The target is a tetratricopeptide repeat protein from Erysipelotrichaceae, possibly a single domain of it: MNFDQQIYKAMILMDKGRENDAITCLKNCIEQAGENMLACARAHGILGEVYCELEDYASAKEHFEYLVEHQNTLETLYDDALSEEIENAKKNLQNMNS

The starting design was a 78-residue minibinder: DDEEREERLRELKEIKRDLERLIRNKDYDEESVEKLLERLEKIKVDDDDLEKRKFELSYKLYRYLRRIRRRREEERRR

Co-folded model of the target and the binder:
């Protein structure tokens, strides 16, 4: 699977207001990512944001937790490539905890 | 050919510079980002390096666009 192309497709779908199709595309990306944790983390980050926009905070939390739980591994593999995504995930999770 | 490839690379670098300026200046102009996306989409790429450069810019542009739209939605809510 070309993960860059799938993430790009999902972003185009969201830009056209087709959130459900984008969610399906990103979930397929996660299912097939295997060792490509960069694509997987990007897909999780986008899904977290989309689910927040849909006010499905339980689903959003699950996806943001992936980024925080794997932060050390992601930073080891990709340095600072996901710094914004990880910081955003932490902020969203903090706002959800009560 | 080589001249076309150099042209494509220059166009990609120009878009990257323009995006970095928007972010650095905290310029939340939705139209400016949409125009950069339109410019980017017209660039035909046919090798792995240019494809990767184009994808990374698309990803950053769309993330910035979503940030702008979220800020506008927050401004409308009281």
């Amino acid at each position: 699977m070309n993960f860059d192309q799938q993430i790009y497709k999902a972003m185009i779908l969201m830009d056209k207001g087709r959130e459900n199709d984008a969610i399906t595309c990103l979930k397929n990306c996660i299912e097939q990512a295997g060792e490509n944790m960069l694509a997987c983390a990007r897909a999780h980050g986008i899904l977290g944001e989309v689910y927040c926009e849909l006010e499905d905070y339980a689903s959003a939390k699950e996806h943001f937790e992936y980024l925080v739980e794997h932060q050390n591994t992601l930073e080891t593999l990709y340095d600072d490539a996901l710094s914004e995504e990880i910081e955003n995930a932490k902020k969203n999770l903090q706002n959800m905890n009560s | 050919d080589d001249e076309e490839r150099e042209e494509r690379l220059r166009e990609l670098k120009e878009i990257k510079r323009d995006l970095e300026r928007l972010i650095r200046n905290k310029d939340y102009d939705e139209e400016s980002v949409e125009k950069l996306l339109e410019r980017l989409e017209k660039i035909k790429v046919d090798d792995d390096d240019l494809e990767k450069r184009k994808f990374e810019l698309s990803y950053k542009l769309y993330r910035y666009l979503r940030r702008i739209r979220r800020r506008r939605e927050e401004e409308r809510r009281r």

The site lay on the target's helices, where I7, Y8, M11, I12 and M14 formed a hydrophobic patch. The surrounding target residues were mostly acidic (D4, D15, E49, E53, E84 and E85), with R42 supplying a positive charge. The binder met this surface with helix 3, using F55, S58, Y59 and Y62 for packing and E56, R63, R66, R67, R69 and R70 for salt bridges.

No experiments stand behind these structures or binding outcomes; all are computed predictions. Each mutant was built on the best design so far, called the template here, and compared with it. Every replacement was in the binder.

## Mutant 1: K52R, F55A, R66W

All three positions were on helix 3. K52 had no stable contact, F55 lay against target D4, I7 and Y8, and R66 touched target M14 while pairing with E49 and E53. Together, the replacements likely disfavored complex formation by a large margin, and they were dropped.

R52 found no partner, A55 reached only target D4, and W66 rested on target M14 and E49 without the salt bridges. Losing either the ring at 55 or the charge at 66 could have hurt, but this mutant could not separate the two.

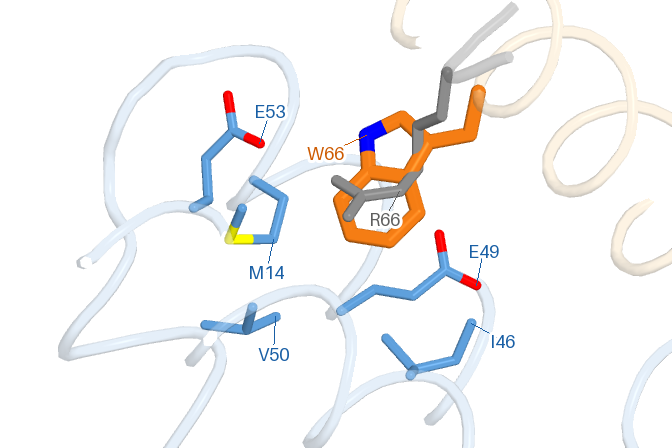
R66W with target M14, I46, E49, V50 and E53, showing the old side chain in gray, the new one in orange and target residues in blue. Only one of the repeated predictions is pictured each time, with dashes for its possible hydrogen bonds; some don't hold up in repeat predictions, and the text doesn't count them.

## Mutant 2: E34R

E34, on helix 2, made no lasting contact with the target. With arginine there, predicted affinity improved over the starting design, and this mutant became the template.

R34 formed a salt bridge with target D15. Trading a negative side chain for a long, positive one probably let helix 2 make use of the site's acidic edge.

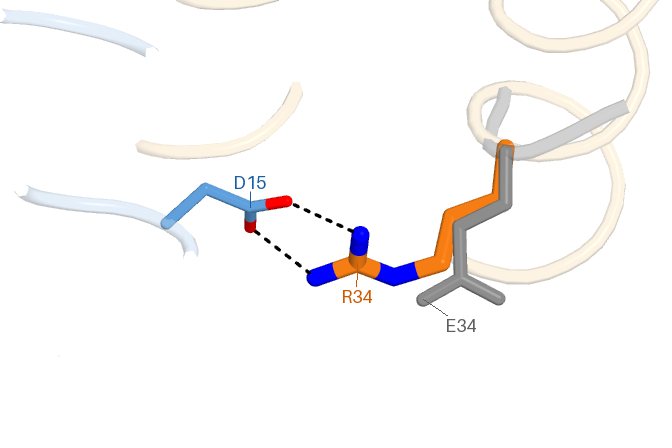
E34R with target D15.

## Mutant 3: K52H, L65R, R66Y

On helix 3, K52 grazed target D4, L65 grazed target D15, and R66 engaged target M14, E49 and E53. With these replacements included, the binder was expected to underperform the template, so none was kept.

H52 hydrogen-bonded to target D4, and R65 paired with target D15 while R34 lost its bridge there. Y66 touched the same residues as the arginine but offered no charge, and R63 let go of target E85. The new contacts apparently did not make up for the disrupted ion pairs, though no single replacement could be blamed.

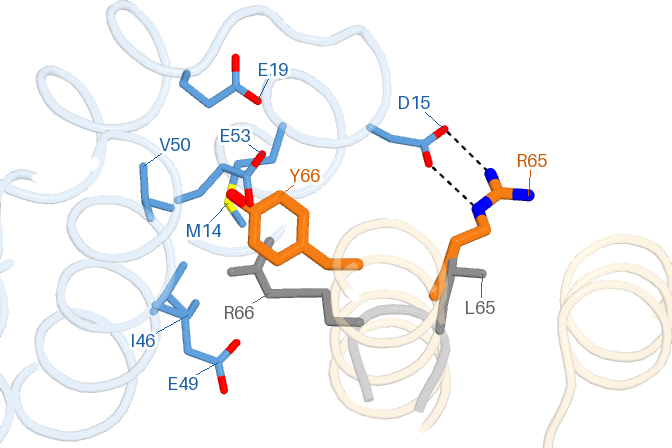
R66Y and L65R with target residues including M14, D15, E49 and E53.

## Mutant 4: E56D

E56, on helix 3, formed a salt bridge with target R42. The model estimated that shortening it to aspartate diminished binding, and the glutamate stayed.

D56 still paired with target R42, and binder E41 gained a hydrogen bond to target Y8. The contacts did not explain the decline.

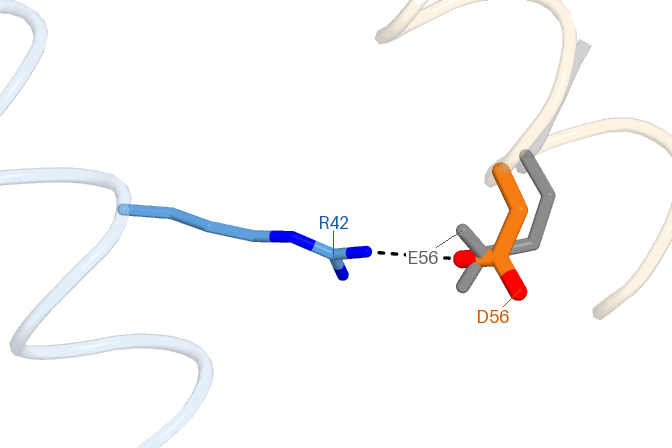
E56D with target R42.

## Mutant 5: F55Y, L65W, R67P

Along helix 3, F55 covered target D4, I7 and Y8, L65 brushed target D15, and R67 paired with target E84. This combination likely worked heavily against complex formation and was discarded.

Y55 lay against target D4, Q5 and Y8. W65 settled on target D15, the R34 bridge disappeared, and P67 lost the link to target E84. Proline also lacks the backbone NH that a helix uses for hydrogen bonding, which made it a plausible culprit, although it was not tested alone.

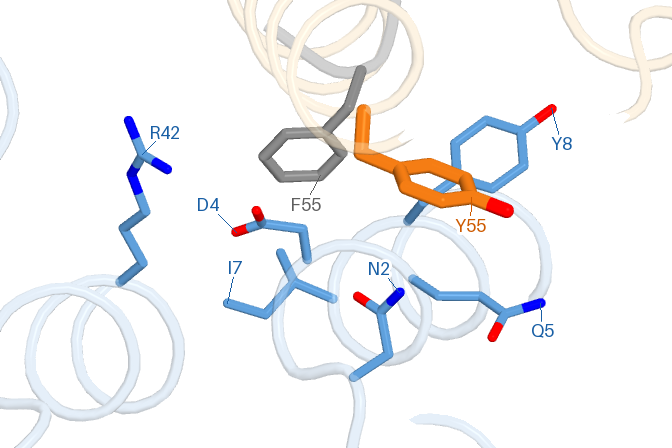
F55Y with target N2, D4, Q5, I7, Y8 and R42.

## Mutant 6: I43L

I43 sat in a binder loop with no persistent target contact. Predicted affinity after I43L remained near that of the template, which was left unchanged.

L43 did not engage the target either, as one might expect of a conservative replacement outside the interface.

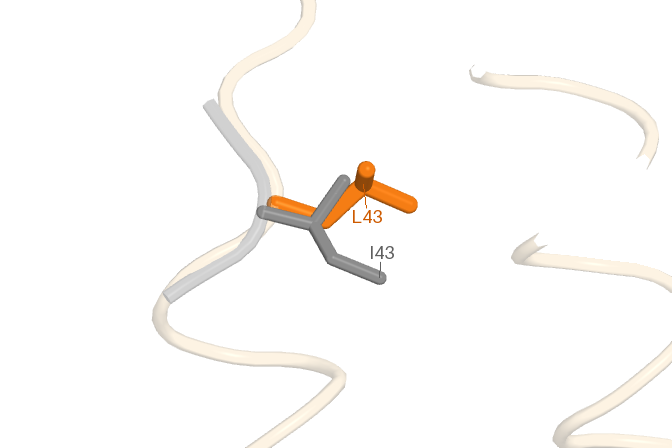
I43L, with no target residue near enough to draw.

## Mutant 7: F55A

The F55 ring on helix 3 rested on target D4, I7 and Y8. As long as it carried F55A, the binder was predicted to fall far short of the template, so phenylalanine stayed.

A55 touched only target D4. A methyl group presumably could not cover the hydrophobic surface that the ring had buried. This replacement alone could have accounted for much of the loss in mutant 1, though that did not show the other two to be harmless.

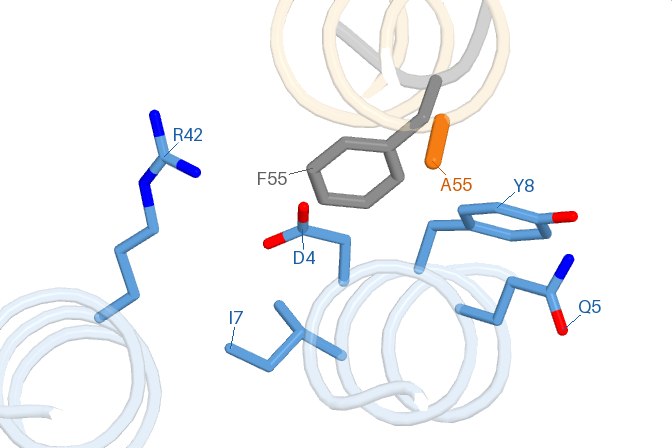
F55A with target D4, Q5, I7, Y8 and R42.

## Mutant 8: D18E, K54W, Y62F

Neither D18 on helix 1 nor K54 on helix 3 had a regular target partner, while Y62 on helix 3 lay over target M11, I12 and D15. By the model's estimate, the replacements boosted binding, and all three joined E34R in the template.

E18 stayed out of contact. W54 packed against target Y8, and F62 reached that residue too while keeping the tyrosine's contacts. Binder E41 also hydrogen-bonded to it. Fuller burial of target Y8 among aromatic rings was a reasonable explanation, but the credit belonged to the set.

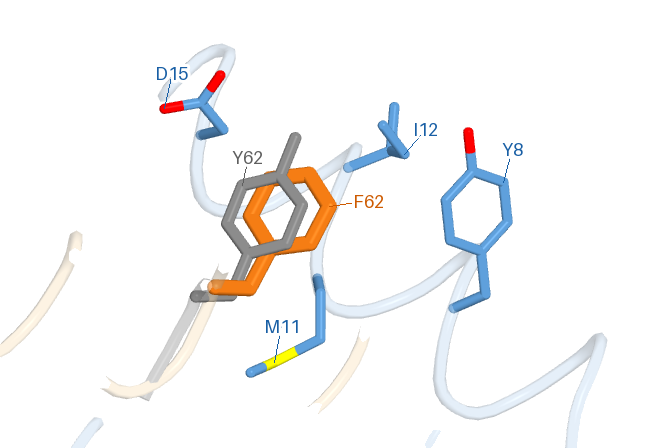
Y62F with target Y8, M11, I12 and D15.

## Mutant 9: E56K, S58F, Y59R

On helix 3, E56 paired with target R42 while sitting near the like-charged D4, and S58 touched target Y8. Y59 nestled among target I7, M11, R42 and E85, hydrogen-bonding to the last. The replacements likely made complex formation much less favorable and were not adopted.

The binder shifted on the target. K56 contacted target D80, A81 and S83, F58 met target Y8 and M11, and R59 touched target M11 and paired with E49 and E85. Meanwhile, F55 and F62 both came off target Y8. The added salt bridges seemed a poor exchange for the original aromatic packing.

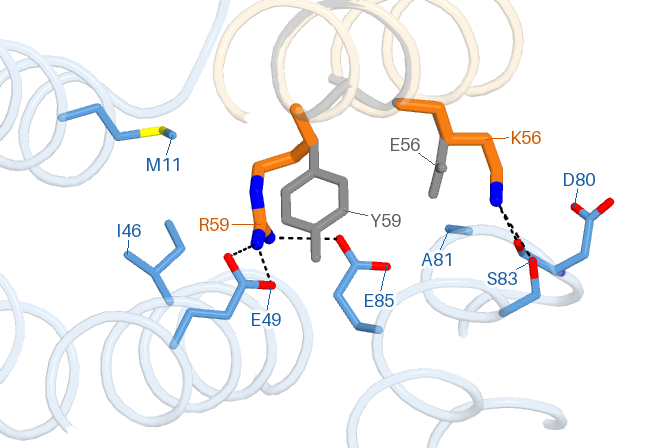
Y59R and E56K, with the old binder laid onto the new pose, near target M11, E49, D80, A81, S83 and E85.

## Mutant 10: E41Q

E41, on helix 2, hydrogen-bonded to target Y8. Computed affinity was essentially retained with E41Q, and the template did not change.

Q41 made the same bond. An amide can accept a hydrogen bond as a carboxylate does, so the charge appeared unnecessary.

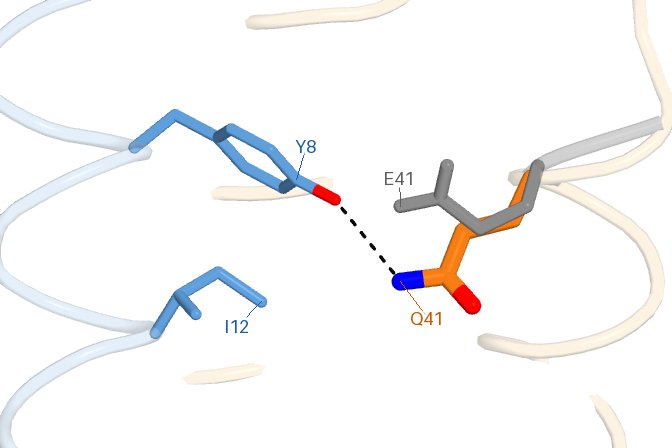
E41Q with target Y8 and I12.

## Mutant 11: E7R, D49E, F55Y

Binder E7 (helix 1) and D49 (helix 3) had no stable target contacts, and F55 in this template touched target D4, Q5 and Y8. With all three replacements, the binder was expected to track the template closely, and they were not carried forward.

The binder's new R7 and E49 remained unengaged, while Y55 kept the phenylalanine's partners. Preserving the ring probably preserved the fit.

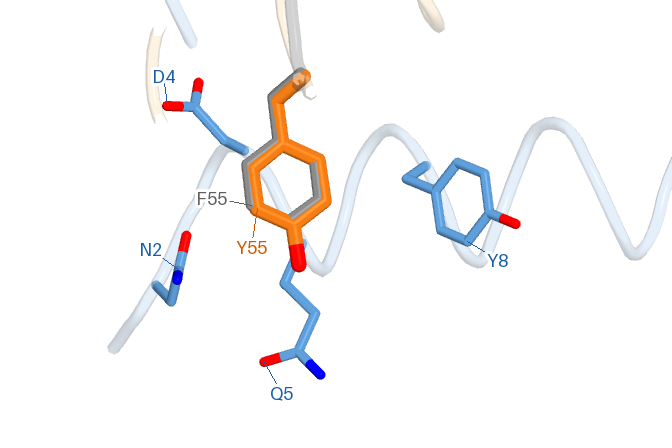
F55Y with target N2, D4, Q5 and Y8.

## Mutant 12: L65F

L65, on helix 3, only skimmed target D15. The model estimated weaker binding with L65F, so leucine stayed.

F65 made similarly faint contact, but the bridge between R34 and target D15 was lost. The ring may have disturbed that neighboring pair while adding little of its own.

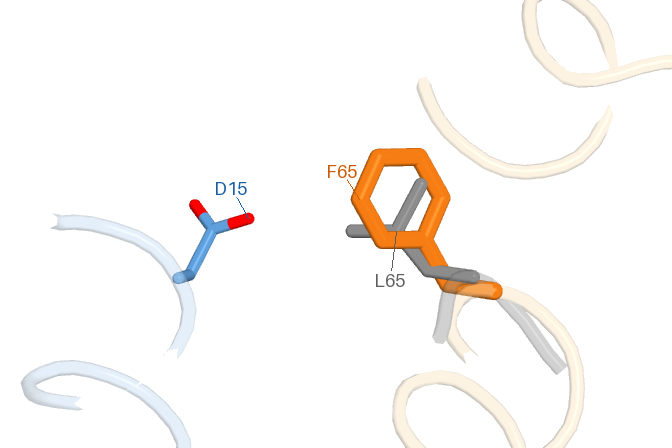
L65F with target D15.

## Mutant 13: L65T

The same leucine at the edge of target D15 was replaced with the smaller, polar threonine. L65T likely disfavored complex formation and was set aside.

T65 had no lasting target contact, and R34 again lost target D15. E41 and S58 also left target Y8, despite gains elsewhere such as F62 reaching target M14. Arginine, tryptophan, phenylalanine and threonine at 65 had all coincided with loss of the R34 bridge, so excess bulk could not be the whole story. Leucine's particular shape may have helped position that pair.

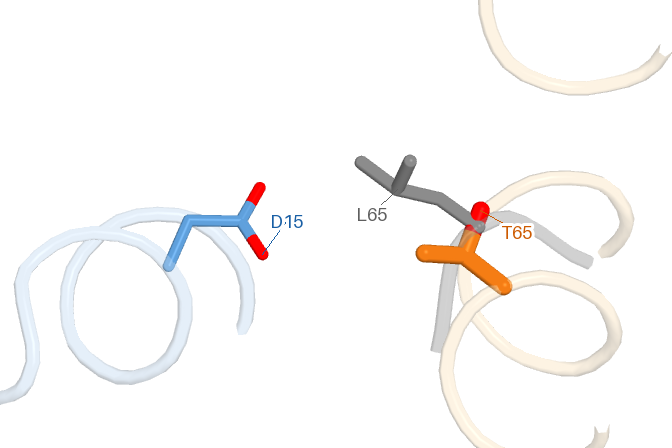
L65T with target D15.

## Mutant 14: F55H, Y59D, R63I

These residues ran along one face of helix 3. F55 touched target D4, Q5 and Y8, Y59 touched target I7, M11, R42 and E85, and R63 bridged to target E49 and E85. Predicted affinity fell far below the template's, and the mutant was dropped.

The binder could not be placed reliably, so there were no new contacts to interpret. Plausibly, it suffered from losing hydrophobic packing while becoming more negative opposite an acidic surface.

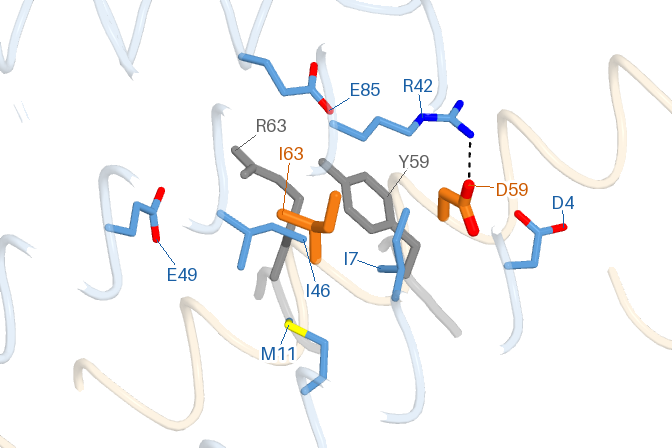
Y59D and R63I with target residues including I7, M11, R42, E49 and E85.

## Mutant 15: F55Y

Here F55, lying against target D4, Q5 and Y8, was changed to tyrosine alone. With Y55 in place, the binder was predicted to keep pace with the template, which retained F55.

Y55 kept the same partners, and R67 picked up a bridge to target E84 with no evident benefit. The hydroxyl seemed to be tolerated, which pointed toward L65W, R67P or both as the trouble in mutant 5.

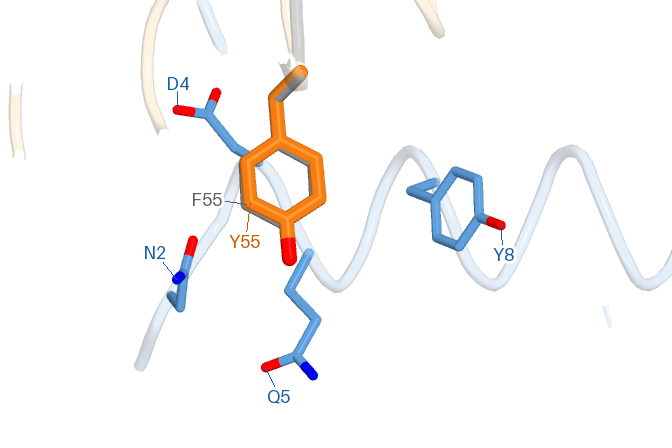
F55Y with target N2, D4, Q5 and Y8.

## Mutant 16: S58A

S58, on helix 3, sat against target Y8. The model estimated little change in binding from S58A, and serine was kept.

A58 still touched target Y8, suggesting that a small side chain sufficed without the hydroxyl. The hydrogen bond from E41 to target Y8 vanished at no apparent cost.

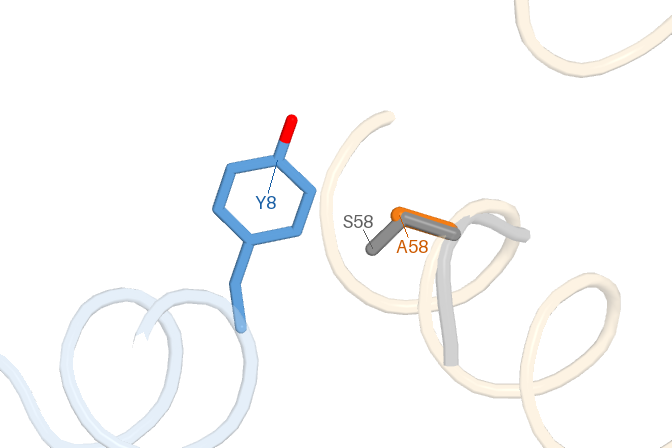
S58A with target Y8.

## Mutant 17: E51A, F62N, R66N

On helix 3, E51 brushed target N2, F62 covered target Y8, M11, I12 and D15, and R66 paired with target E53. These replacements likely disfavored complex formation strongly, and the template stood.

A51 had no stable contact, N62 kept only target M11, and N66 scarcely reached target E49. R34 lost its bridge to target D15, as did R63 to target E85. The short, polar asparagines probably could neither cover the patch nor replace the charge pairing, though their separate effects were unknown.

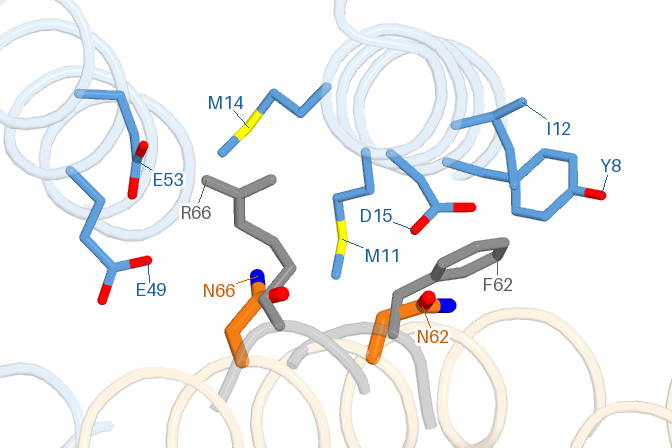
F62N and R66N with target Y8, M11, I12, M14, D15, E49 and E53.

## The best design and what this target wants

The best design was mutant 8, which carried D18E, E34R, K54W and Y62F and was predicted to bind better than the start, with a confidently modelled interface: DDEEREERLRELKEIKRELERLIRNKDYDEESVRKLLERLEKIKVDDDDLEKRWFELSYKLFRYLRRIRRRREEERRR

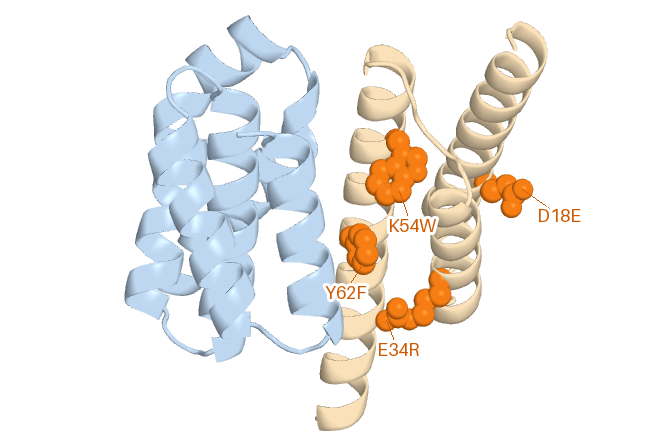
The whole final complex, with the target in pale blue, the binder in pale orange and side chains that differ from the start as orange spheres.

The predictions favored an aromatic face on helix 3 over target I7, Y8, M11 and I12. Binder position 55 gave the clearest evidence, with phenylalanine and tyrosine about equal and alanine far worse. W54, Y59 and F62 completed that face, although those positions were only changed alongside others. Serine or alanine served equally at 58.

Around this patch, the predictions favored long, charged side chains: R34 for target D15, R63 for target E49 and E85, R66 for target E53, and glutamate rather than aspartate at 56 for target R42. Of these positions, only 34 and 56 were tested singly. Leucine was preferred at 65 despite hardly touching the target, perhaps because it supported the R34 bridge.

The predictions argued against exchanging the interface aromatics for small or charged residues, and against disturbing L65. Combinations that put asparagine at 62, removed R63 or R66, or introduced proline into helix 3 also fared poorly, and extra salt bridges did not rescue a mutant that had lost its aromatic packing.